Target, the iron transporter FeoA from Bacillota (possibly one domain of the protein): MENTDAVVQNNSHVSDCHRPTQASSCSQQLPLSMVHAGERVRVKCVCGKDETRRFLSNLGFVENAEIAVITEMNGNVIVNIKGTRLAVSKVMARRVMTF

Starting binder, an antibody Fv: VH: QVQLVQSGAEVKKPGASVKVSCKASGYDITKVHTNWMRQAPGQGLEWMGWIYLGEDKITYADKFQGRVTFTLDTSISTAYMELSRLRSDDTAVYYCARAILKTANSPLSKWGQGTLVTVSS VL: DVVMTQSPLSLPVTLGQPASISCRSSQSLLASNGYTLLHWYLQKPGQSPQLLIYLASNRKWGVPDRFSGSGSGTDFTLKISRVEAEDVGVYYCMQSIQDPFTFGQGTKLEIK

Predicted complex (target, then binder):
Amino acid sequence: MENTDAVVQNNSHVSDCHRPTQASSCSQQLPLSMVHAGERVRVKCVCGKDETRRFLSNLGFVENAEIAVITEMNGNVIVNIKGTRLAVSKVMARRVMTF
Amino acid sequence: QVQLVQSGAEVKKPGASVKVSCKASGYDITKVHTNWMRQAPGQGLEWMGWIYLGEDKITYADKFQGRVTFTLDTSISTAYMELSRLRSDDTAVYYCARAILKTANSPLSKWGQGTLVTVSS
Amino acid sequence: DVVMTQSPLSLPVTLGQPASISCRSSQSLLASNGYTLLHWYLQKPGQSPQLLIYLASNRKWGVPDRFSGSGSGTDFTLKISRVEAEDVGVYYCMQSIQDPFTFGQGTKLEIK
Repeated sequence: MENTDAVVQNNSHVSDCHRPTQASSCSQQLPLSMVHAGERVRVKCVCGKDETRRFLSNLGFVENAEIAVITEMNGNVIVNIKGTRLAVSKVMARRVMTF
Repeated sequence: QVQLVQSGAEVKKPGASVKVSCKASGYDITKVHTNWMRQAPGQGLEWMGWIYLGEDKITYADKFQGRVTFTLDTSISTAYMELSRLRSDDTAVYYCARAILKTANSPLSKWGQGTLVTVSS
Repeated sequence: DVVMTQSPLSLPVTLGQPASISCRSSQSLLASNGYTLLHWYLQKPGQSPQLLIYLASNRKWGVPDRFSGSGSGTDFTLKISRVEAEDVGVYYCMQSIQDPFTFGQGTKLEIK
């Protein structure tokens, strides 16, 4: 198990991740889990206001960061972000909104 | 690198069949919807349907139902489209394309180079 | 079938000037899950189509930011802020809300 110390997210970071709405262009936000391997997208935001959000932000999941979706393995999405190959669980991938 | 490479141009007589191949590389073809389209000379694009092994499902546009068959050969990562009982108005460039999103309603991110099928007597 | 109507069908443009292409659908393209299932493709001369914009306004990775998509419901617009020579080709809108997926007639963009 990775020792990823739960970093307390006491910063004033307030990310406004939206679920799609019926009549809004904001409806184009897509969870990373919805994108096929072999595609490239950009980070819009990371949902939630907890240690997991700060953890993902420190790994490079920040607005406009480019993500290359490499492959899927055992329920994980393998991505390349900022030159680093990472395994992102399905649960975490649902929290990364992309466009 | 995701790539779709299609078989070469074909000339057929009316009444024959044609089978166009679409070799996928850089991804697992069984996990992604593969769509087929065609474009008659000087005309727009026409969707023919898709195949997706994840749900063991195939959809044909009604216009082609009964004449078209989609198959996959997963051992060589290749999709096939076979169109039977060819007519002169089946002359077109045929395209395969893959989905970008994990849904049947996905836009199509990568297209093959196209295969010209000419049907003439 | 959902009918997709593009206008204009022919669009001559001076280099460096803006261009705008309209696409209208015979029914709403807003799905129950909130996604608008309208997409734009460019087919350059002698090439296969390439995806430009998906879900009405999402620019595909690698597409220049002079391209933008907007609209909702049944009315959609593709805009090019400053046309470049490489933008020449036929632009198609496509709906994927229901079978059969259908394309507009195409808009041929030319440099005059």

Binder residues carry the prefix H: for the heavy chain or L: for the light chain, and residues without a prefix belong to the target. Numbering is sequential along each chain and follows no antibody scheme. Every structure and outcome described here is a model's prediction, and none comes from an experiment.

The site centres on the target stretch from S27 to R42, which runs through short helical and loop segments into a strand. E66, E72, T98 and F99, also in strands, complete it. In the starting design, CDR-H3 lies along S33 to E39 and reaches E72, while CDR-H1 touches H36. The light chain gathers around Q28 to L30, and its CDR-L2 also meets E39, R40 and E66. Each step makes one or more substitutions in the incumbent, the best design so far, and is judged against it.

## Step 1: H:R98->Q

In mutant H:R98->Q, predicted target binding is diminished. The arginine, at the base of CDR-H3, forms a salt bridge with E39 and a hydrogen bond to the backbone of A37. Glutamine holds no lasting contact with the target, and new packing between H:L101 and M34 does not make up the difference. Glutamine can donate hydrogen bonds, but it is shorter and neutral, so it probably lacks the reach and charge this position needs. H:R98 stays.

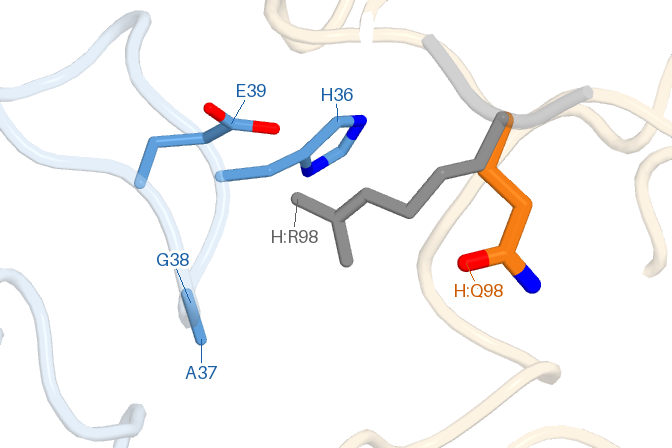
H:R98->Q beside target H36, A37, G38 and E39, with the old side chain in gray, the new one in orange and the target's residues in blue. Only one of the repeated predictions is pictured each time, with dashes for its possible hydrogen bonds; only those that persist from model to model count as bonds in the text.

## Step 2: H:V32->Y

The takeaway for H:V32->Y is that modelled binding deteriorates sharply. This CDR-H1 valine rests against target H36. With tyrosine in its place, the binder cannot be positioned reliably on the target, so there are no new contacts to interpret. A large aromatic ring may simply not fit where the valine sits, though that is a guess. The incumbent stands.

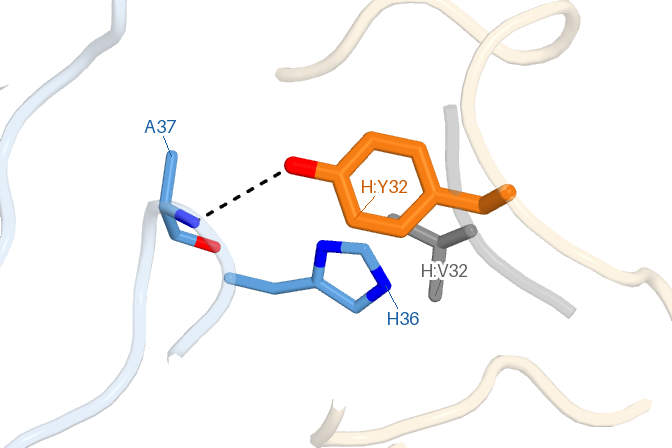
H:V32->Y with target H36 and A37.

## Step 3: H:R98->M

The interaction made by the H:R98->M variant is predicted to lose strength against the incumbent. The links to E39 and the A37 backbone disappear again, and methionine finds no stable contact of its own. It is long and flexible but has no charge and no side-chain hydrogen-bond donor, which suggests that a long chain cannot stand in for arginine's guanidinium group. The substitution is dropped.

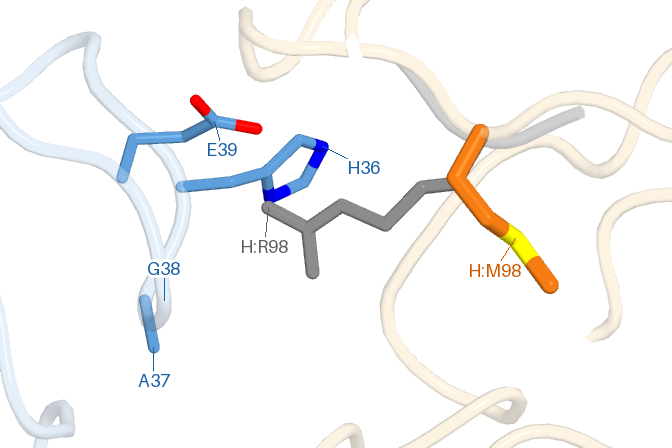
H:R98->M next to the target segment from H36 to E39.

## Step 4: L:L30->V

In mutant L:L30->V, computed target binding is preserved. This is the binder's own leucine in CDR-L1, which happens to share a number with target L30. Neither it nor the valine engages the target consistently, so shortening the side chain probably leaves the interface undisturbed. The incumbent keeps its leucine.

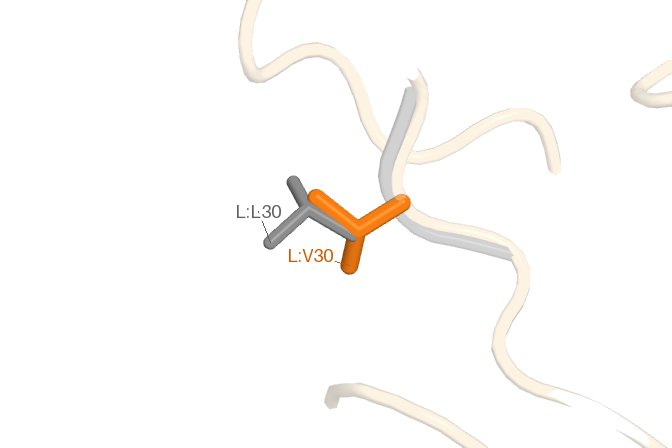
L:L30->V, with the old binder superposed on the new pose and no target residue near enough to draw.

## Step 5: L:K60->Y

For L:K60->Y, the takeaway is that predicted binding improves. The CDR-L2 lysine forms a salt bridge with E39, and tyrosine replaces this with a hydrogen bond to the same residue. Next door, L:W61 gains packing against V41.

Giving up a salt bridge can be affordable. E39 already has a positive partner in H:R98, so a neutral hydroxyl on a rigid ring may serve it well, while perhaps helping the neighbouring tryptophan settle on the strand. This variant becomes the incumbent.

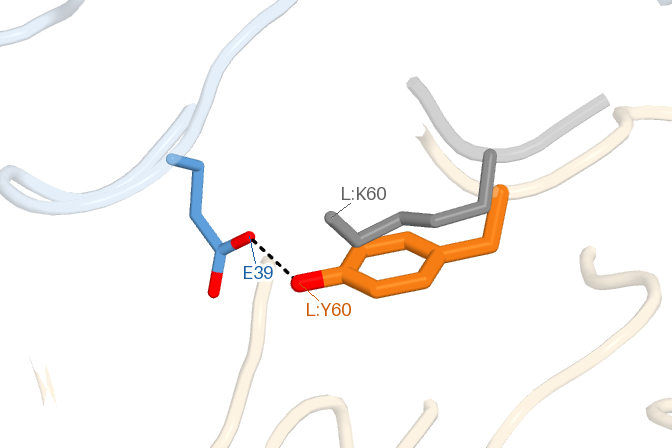
L:K60->Y with target E39.

## Step 6: L:L55->I + L:N58->H

The modelled interaction of the L:L55->I + L:N58->H variant gains strength over the incumbent. Both positions lie in CDR-L2. Beforehand, L:L55 packs against Q28 and L30 and hydrogen-bonds to Q28 through its backbone, while L:N58 lies against S27 and Q28 and bonds to the Q28 backbone. Afterwards, L:I55 only grazes L30, and L:H58 sits against L30 and F99.

Other contacts fall away too: H:K102 against S33, L:Y35 against L30, and a hydrogen bond from L:S57 to the backbone of C26. One reading is that a histidine ring on the hydrophobic L30 and F99 surface is worth more than polar contacts around Q28, for which water competes. The substitutions arrive together, however, so neither can take the credit alone. Both are carried forward.

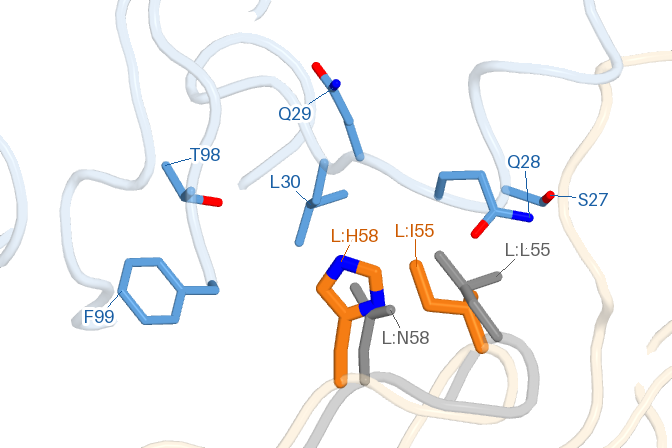
L:L55->I + L:N58->H among target S27, Q28, Q29, L30, T98 and F99.

## Step 7: H:R98->G

Mutant H:R98->G is expected to show diminished target binding. In the current incumbent, the arginine packs against E39 as well as pairing with its charge and bonding to the A37 backbone. Glycine has no side chain and retains none of this. It may also loosen the loop, but the simplest explanation covering glutamine, methionine and glycine is the loss of arginine's polar contacts. H:R98 is retained.

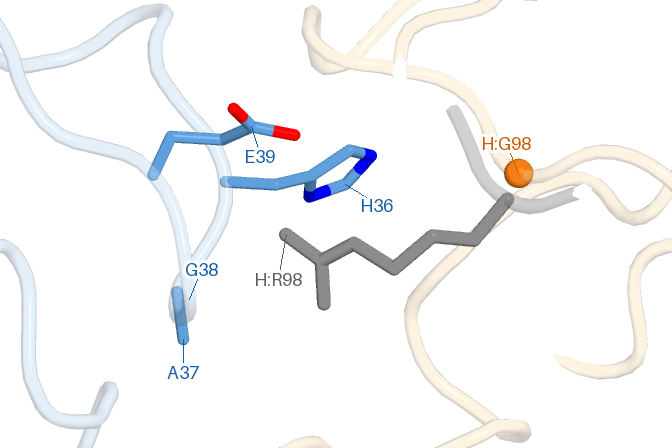
H:R98->G with target H36, A37, G38 and E39.

## Step 8: H:I100->Q + L:W61->Y

The takeaway for H:I100->Q + L:W61->Y is that computed binding holds steady. In CDR-H3, glutamine keeps the isoleucine's backbone-to-backbone hydrogen bond with H36 and its packing against E39. In CDR-L2, the tryptophan spreads over R40, V41, R42 and E66, whereas the smaller tyrosine covers only R40 and E66 but adds hydrogen bonds to them. Elsewhere, H:T103 settles against M34 and L:H58 loses touch with L30.

The new hydrogen bonds may offset the smaller ring, or the two substitutions may cancel each other. Neither is kept.

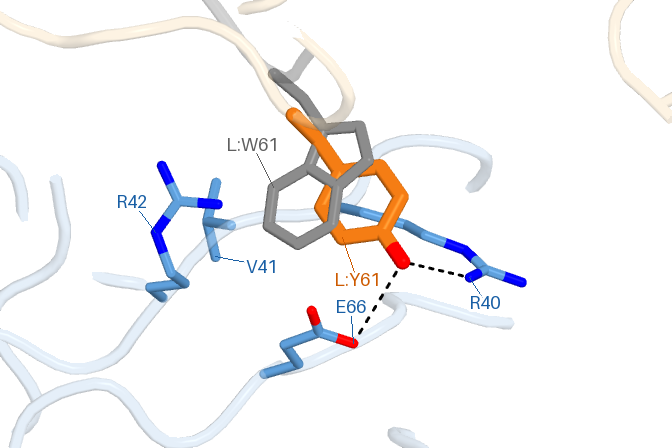
L:W61->Y with target R40, V41, R42 and E66.

## Step 9: H:V32->S

The interaction made by the H:V32->S variant loses predicted strength against the incumbent. Serine still touches H36 as valine does, so the contacts alone do not explain the drop. Plausibly, a small polar side chain offers the histidine ring less nonpolar surface and costs more to take out of water. Together with the tyrosine result, this points to a preference for a compact hydrophobic residue. Valine stays.

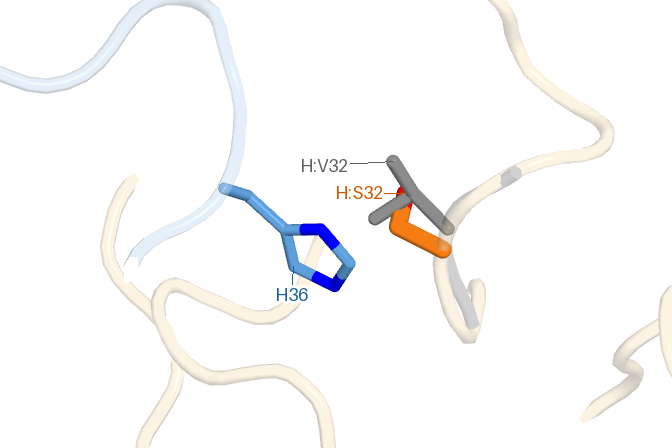
H:V32->S beside target H36.

## Step 10: L:N33->D

In mutant L:N33->D, modelled target binding is preserved. The CDR-L1 asparagine has no persistent target contact, and aspartate merely brushes S27. The two side chains are nearly the same shape, and the added negative charge appears too peripheral to matter. The incumbent is unchanged.

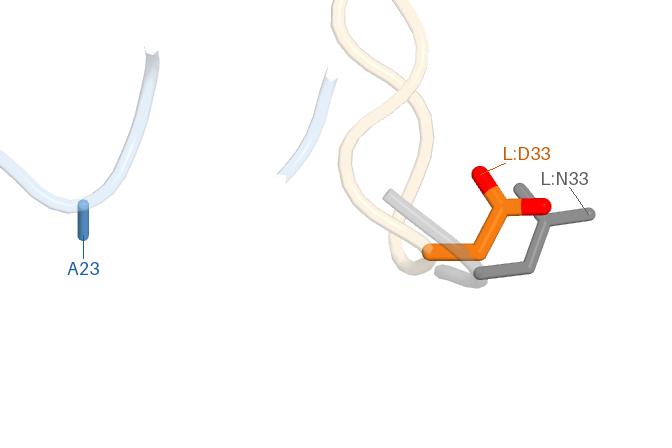
L:N33->D with target A23.

## Step 11: L:T36->N + L:H58->W

For L:T36->N + L:H58->W, the takeaway is that predicted binding deteriorates by a wide margin. Position L:36, in CDR-L1, makes no sustained target contact with either residue. At L:58, tryptophan lies against Q29 and L30, giving up the histidine's contact with F99. L:Y35 also loses its packing against M34, and the framework residue L:Y54 comes away from L30.

The larger indole may displace its neighbours from this hydrophobic patch. An indirect effect of L:N36 on the shape of CDR-L1 is also possible, and the step cannot separate the two. Both substitutions are discarded.

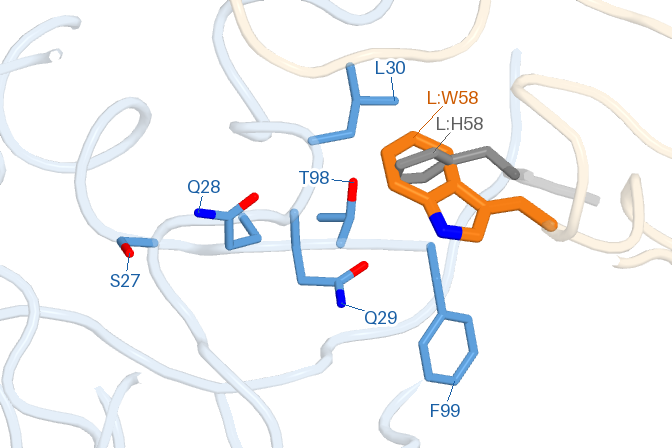
L:H58->W among target S27 to L30, T98 and F99.

## Step 12: H:T103->S

The computed interaction of the H:T103->S variant keeps the strength of the incumbent. This CDR-H3 threonine makes only glancing contact with M34, and serine, which lacks its methyl group, makes none that lasts. So light a touch seems to contribute little. Threonine remains.

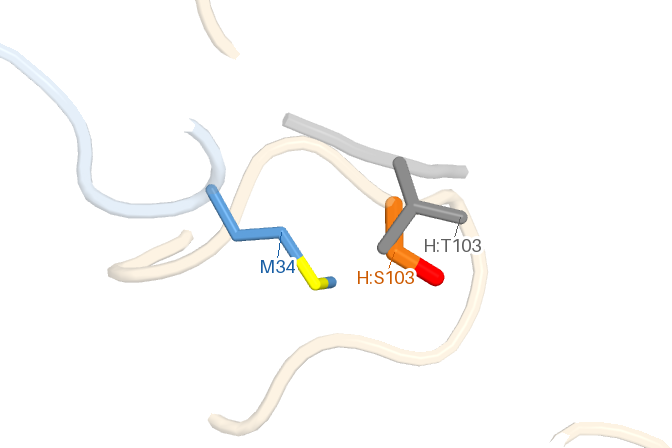
H:T103->S near target M34.

## Step 13: H:I100->L

Mutant H:I100->L is predicted to preserve target binding. Leucine repeats the isoleucine's main-chain hydrogen bond with H36 and its packing against E39. A bond between backbones does not call for a particular side chain, which may be why moving the branch point makes little difference. The substitution is not adopted.

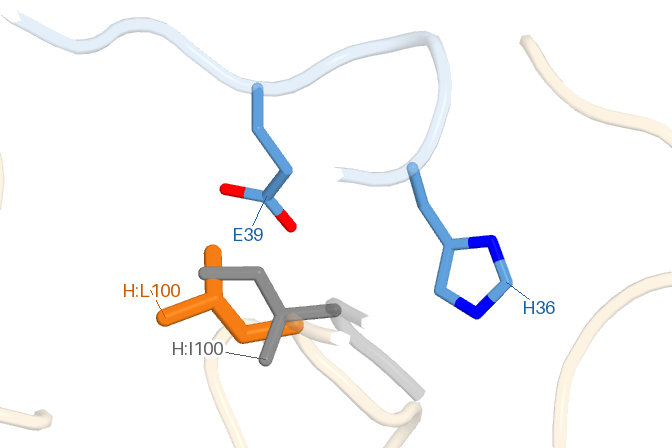
H:I100->L with target H36 and E39.

## Step 14: H:I100->M

The takeaway for H:I100->M is that modelled binding improves. Methionine keeps the same backbone bond with H36 and the same packing partner, E39. Around it, H:T103 gains packing against M34, and L:H58 loses its contact with L30.

These shifts do not account for the gain, since they also appear in step 8 without one. An unbranched, flexible, nonpolar chain may fit the surface more closely than branched isoleucine or leucine. Glutamine is unbranched too, but it is polar and appears only alongside another substitution. The H:M100 variant becomes the incumbent.

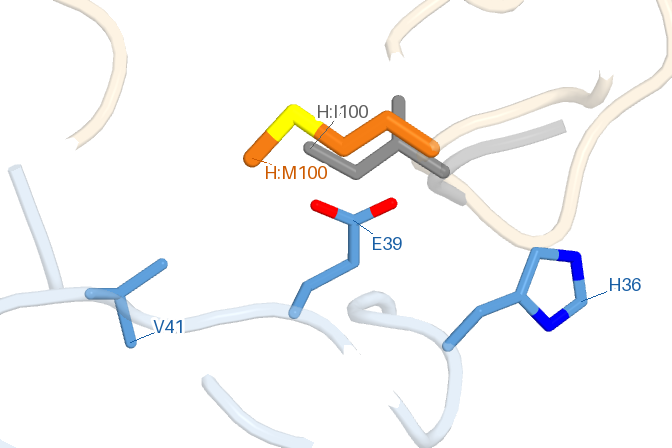
H:I100->M with target H36, E39 and V41.

## Step 15: L:Y35->F

The interaction made by the L:Y35->F variant is expected to match the incumbent's strength. The CDR-L1 tyrosine hydrogen-bonds to the backbone of Q29 and rests against M34. Phenylalanine, lacking the hydroxyl, loses that bond but packs against Q28 and L30 as well as M34. The broader packing probably balances the loss. Tyrosine is kept.

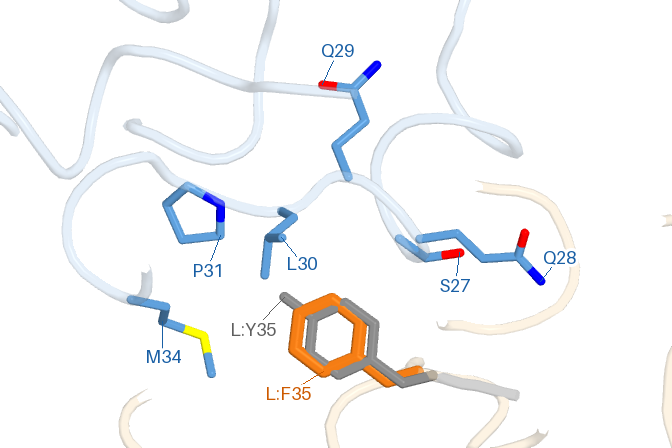
L:Y35->F among target S27, Q28, Q29, L30, P31 and M34.

## The resulting design

The best design overall is the incumbent from step 14: VH: QVQLVQSGAEVKKPGASVKVSCKASGYDITKVHTNWMRQAPGQGLEWMGWIYLGEDKITYADKFQGRVTFTLDTSISTAYMELSRLRSDDTAVYYCARAMLKTANSPLSKWGQGTLVTVSS VL: DVVMTQSPLSLPVTLGQPASISCRSSQSLLASNGYTLLHWYLQKPGQSPQLLIYIASHRYWGVPDRFSGSGSGTDFTLKISRVEAEDVGVYYCMQSIQDPFTFGQGTKLEIK

It carries H:I100->M + L:L55->I + L:N58->H + L:K60->Y. Its predicted binding is far better than that of the starting design, and its interface is modelled with confidence.

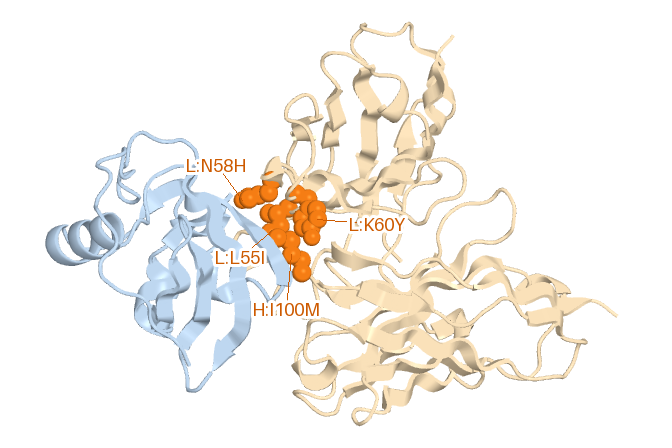
The whole final complex, with the target in pale blue, the binder in pale orange and the side chains that differ from the start as orange spheres.

## What this target wants from a binder

The predictions favor a CDR-H3 that lies along S33 to E39 and hydrogen-bonds to the target's backbone. H:M100 and H:K102 pair main chain to main chain with H36 and M34, H:L101 covers L30 and V35, and H:K102 also forms a salt bridge with E72. H:L101 and H:K102 are never varied, so their importance is inferred from the structure alone. At H:100, methionine does best of the residues tried, with isoleucine and leucine about level behind it.

Around E39, the favored arrangement is arginine at H:98, supported by neutral hydrogen bonds from H:S109 and a tyrosine at L:60, where it outperforms lysine. Against H36, the models prefer a compact nonpolar side chain at H:32, such as valine.

The light chain contributes mainly rings: L:Y54 on L30, L:Y35 on M34, L:H58 on F99, and L:W61 across R40 to R42 and E66. Histidine at L:58 is favored as a pair with isoleucine at L:55. Phenylalanine does about as well as tyrosine at L:35, and tyrosine at L:61 is tolerated in the company of H:Q100. Conservative changes at the fringe positions L:30, L:33 and H:103 make little predicted difference.

The predictions argue against replacing H:R98 with an uncharged residue and against a bulky aromatic or small polar residue at H:32. They also disfavor tryptophan at L:58, at least when combined with asparagine at L:36.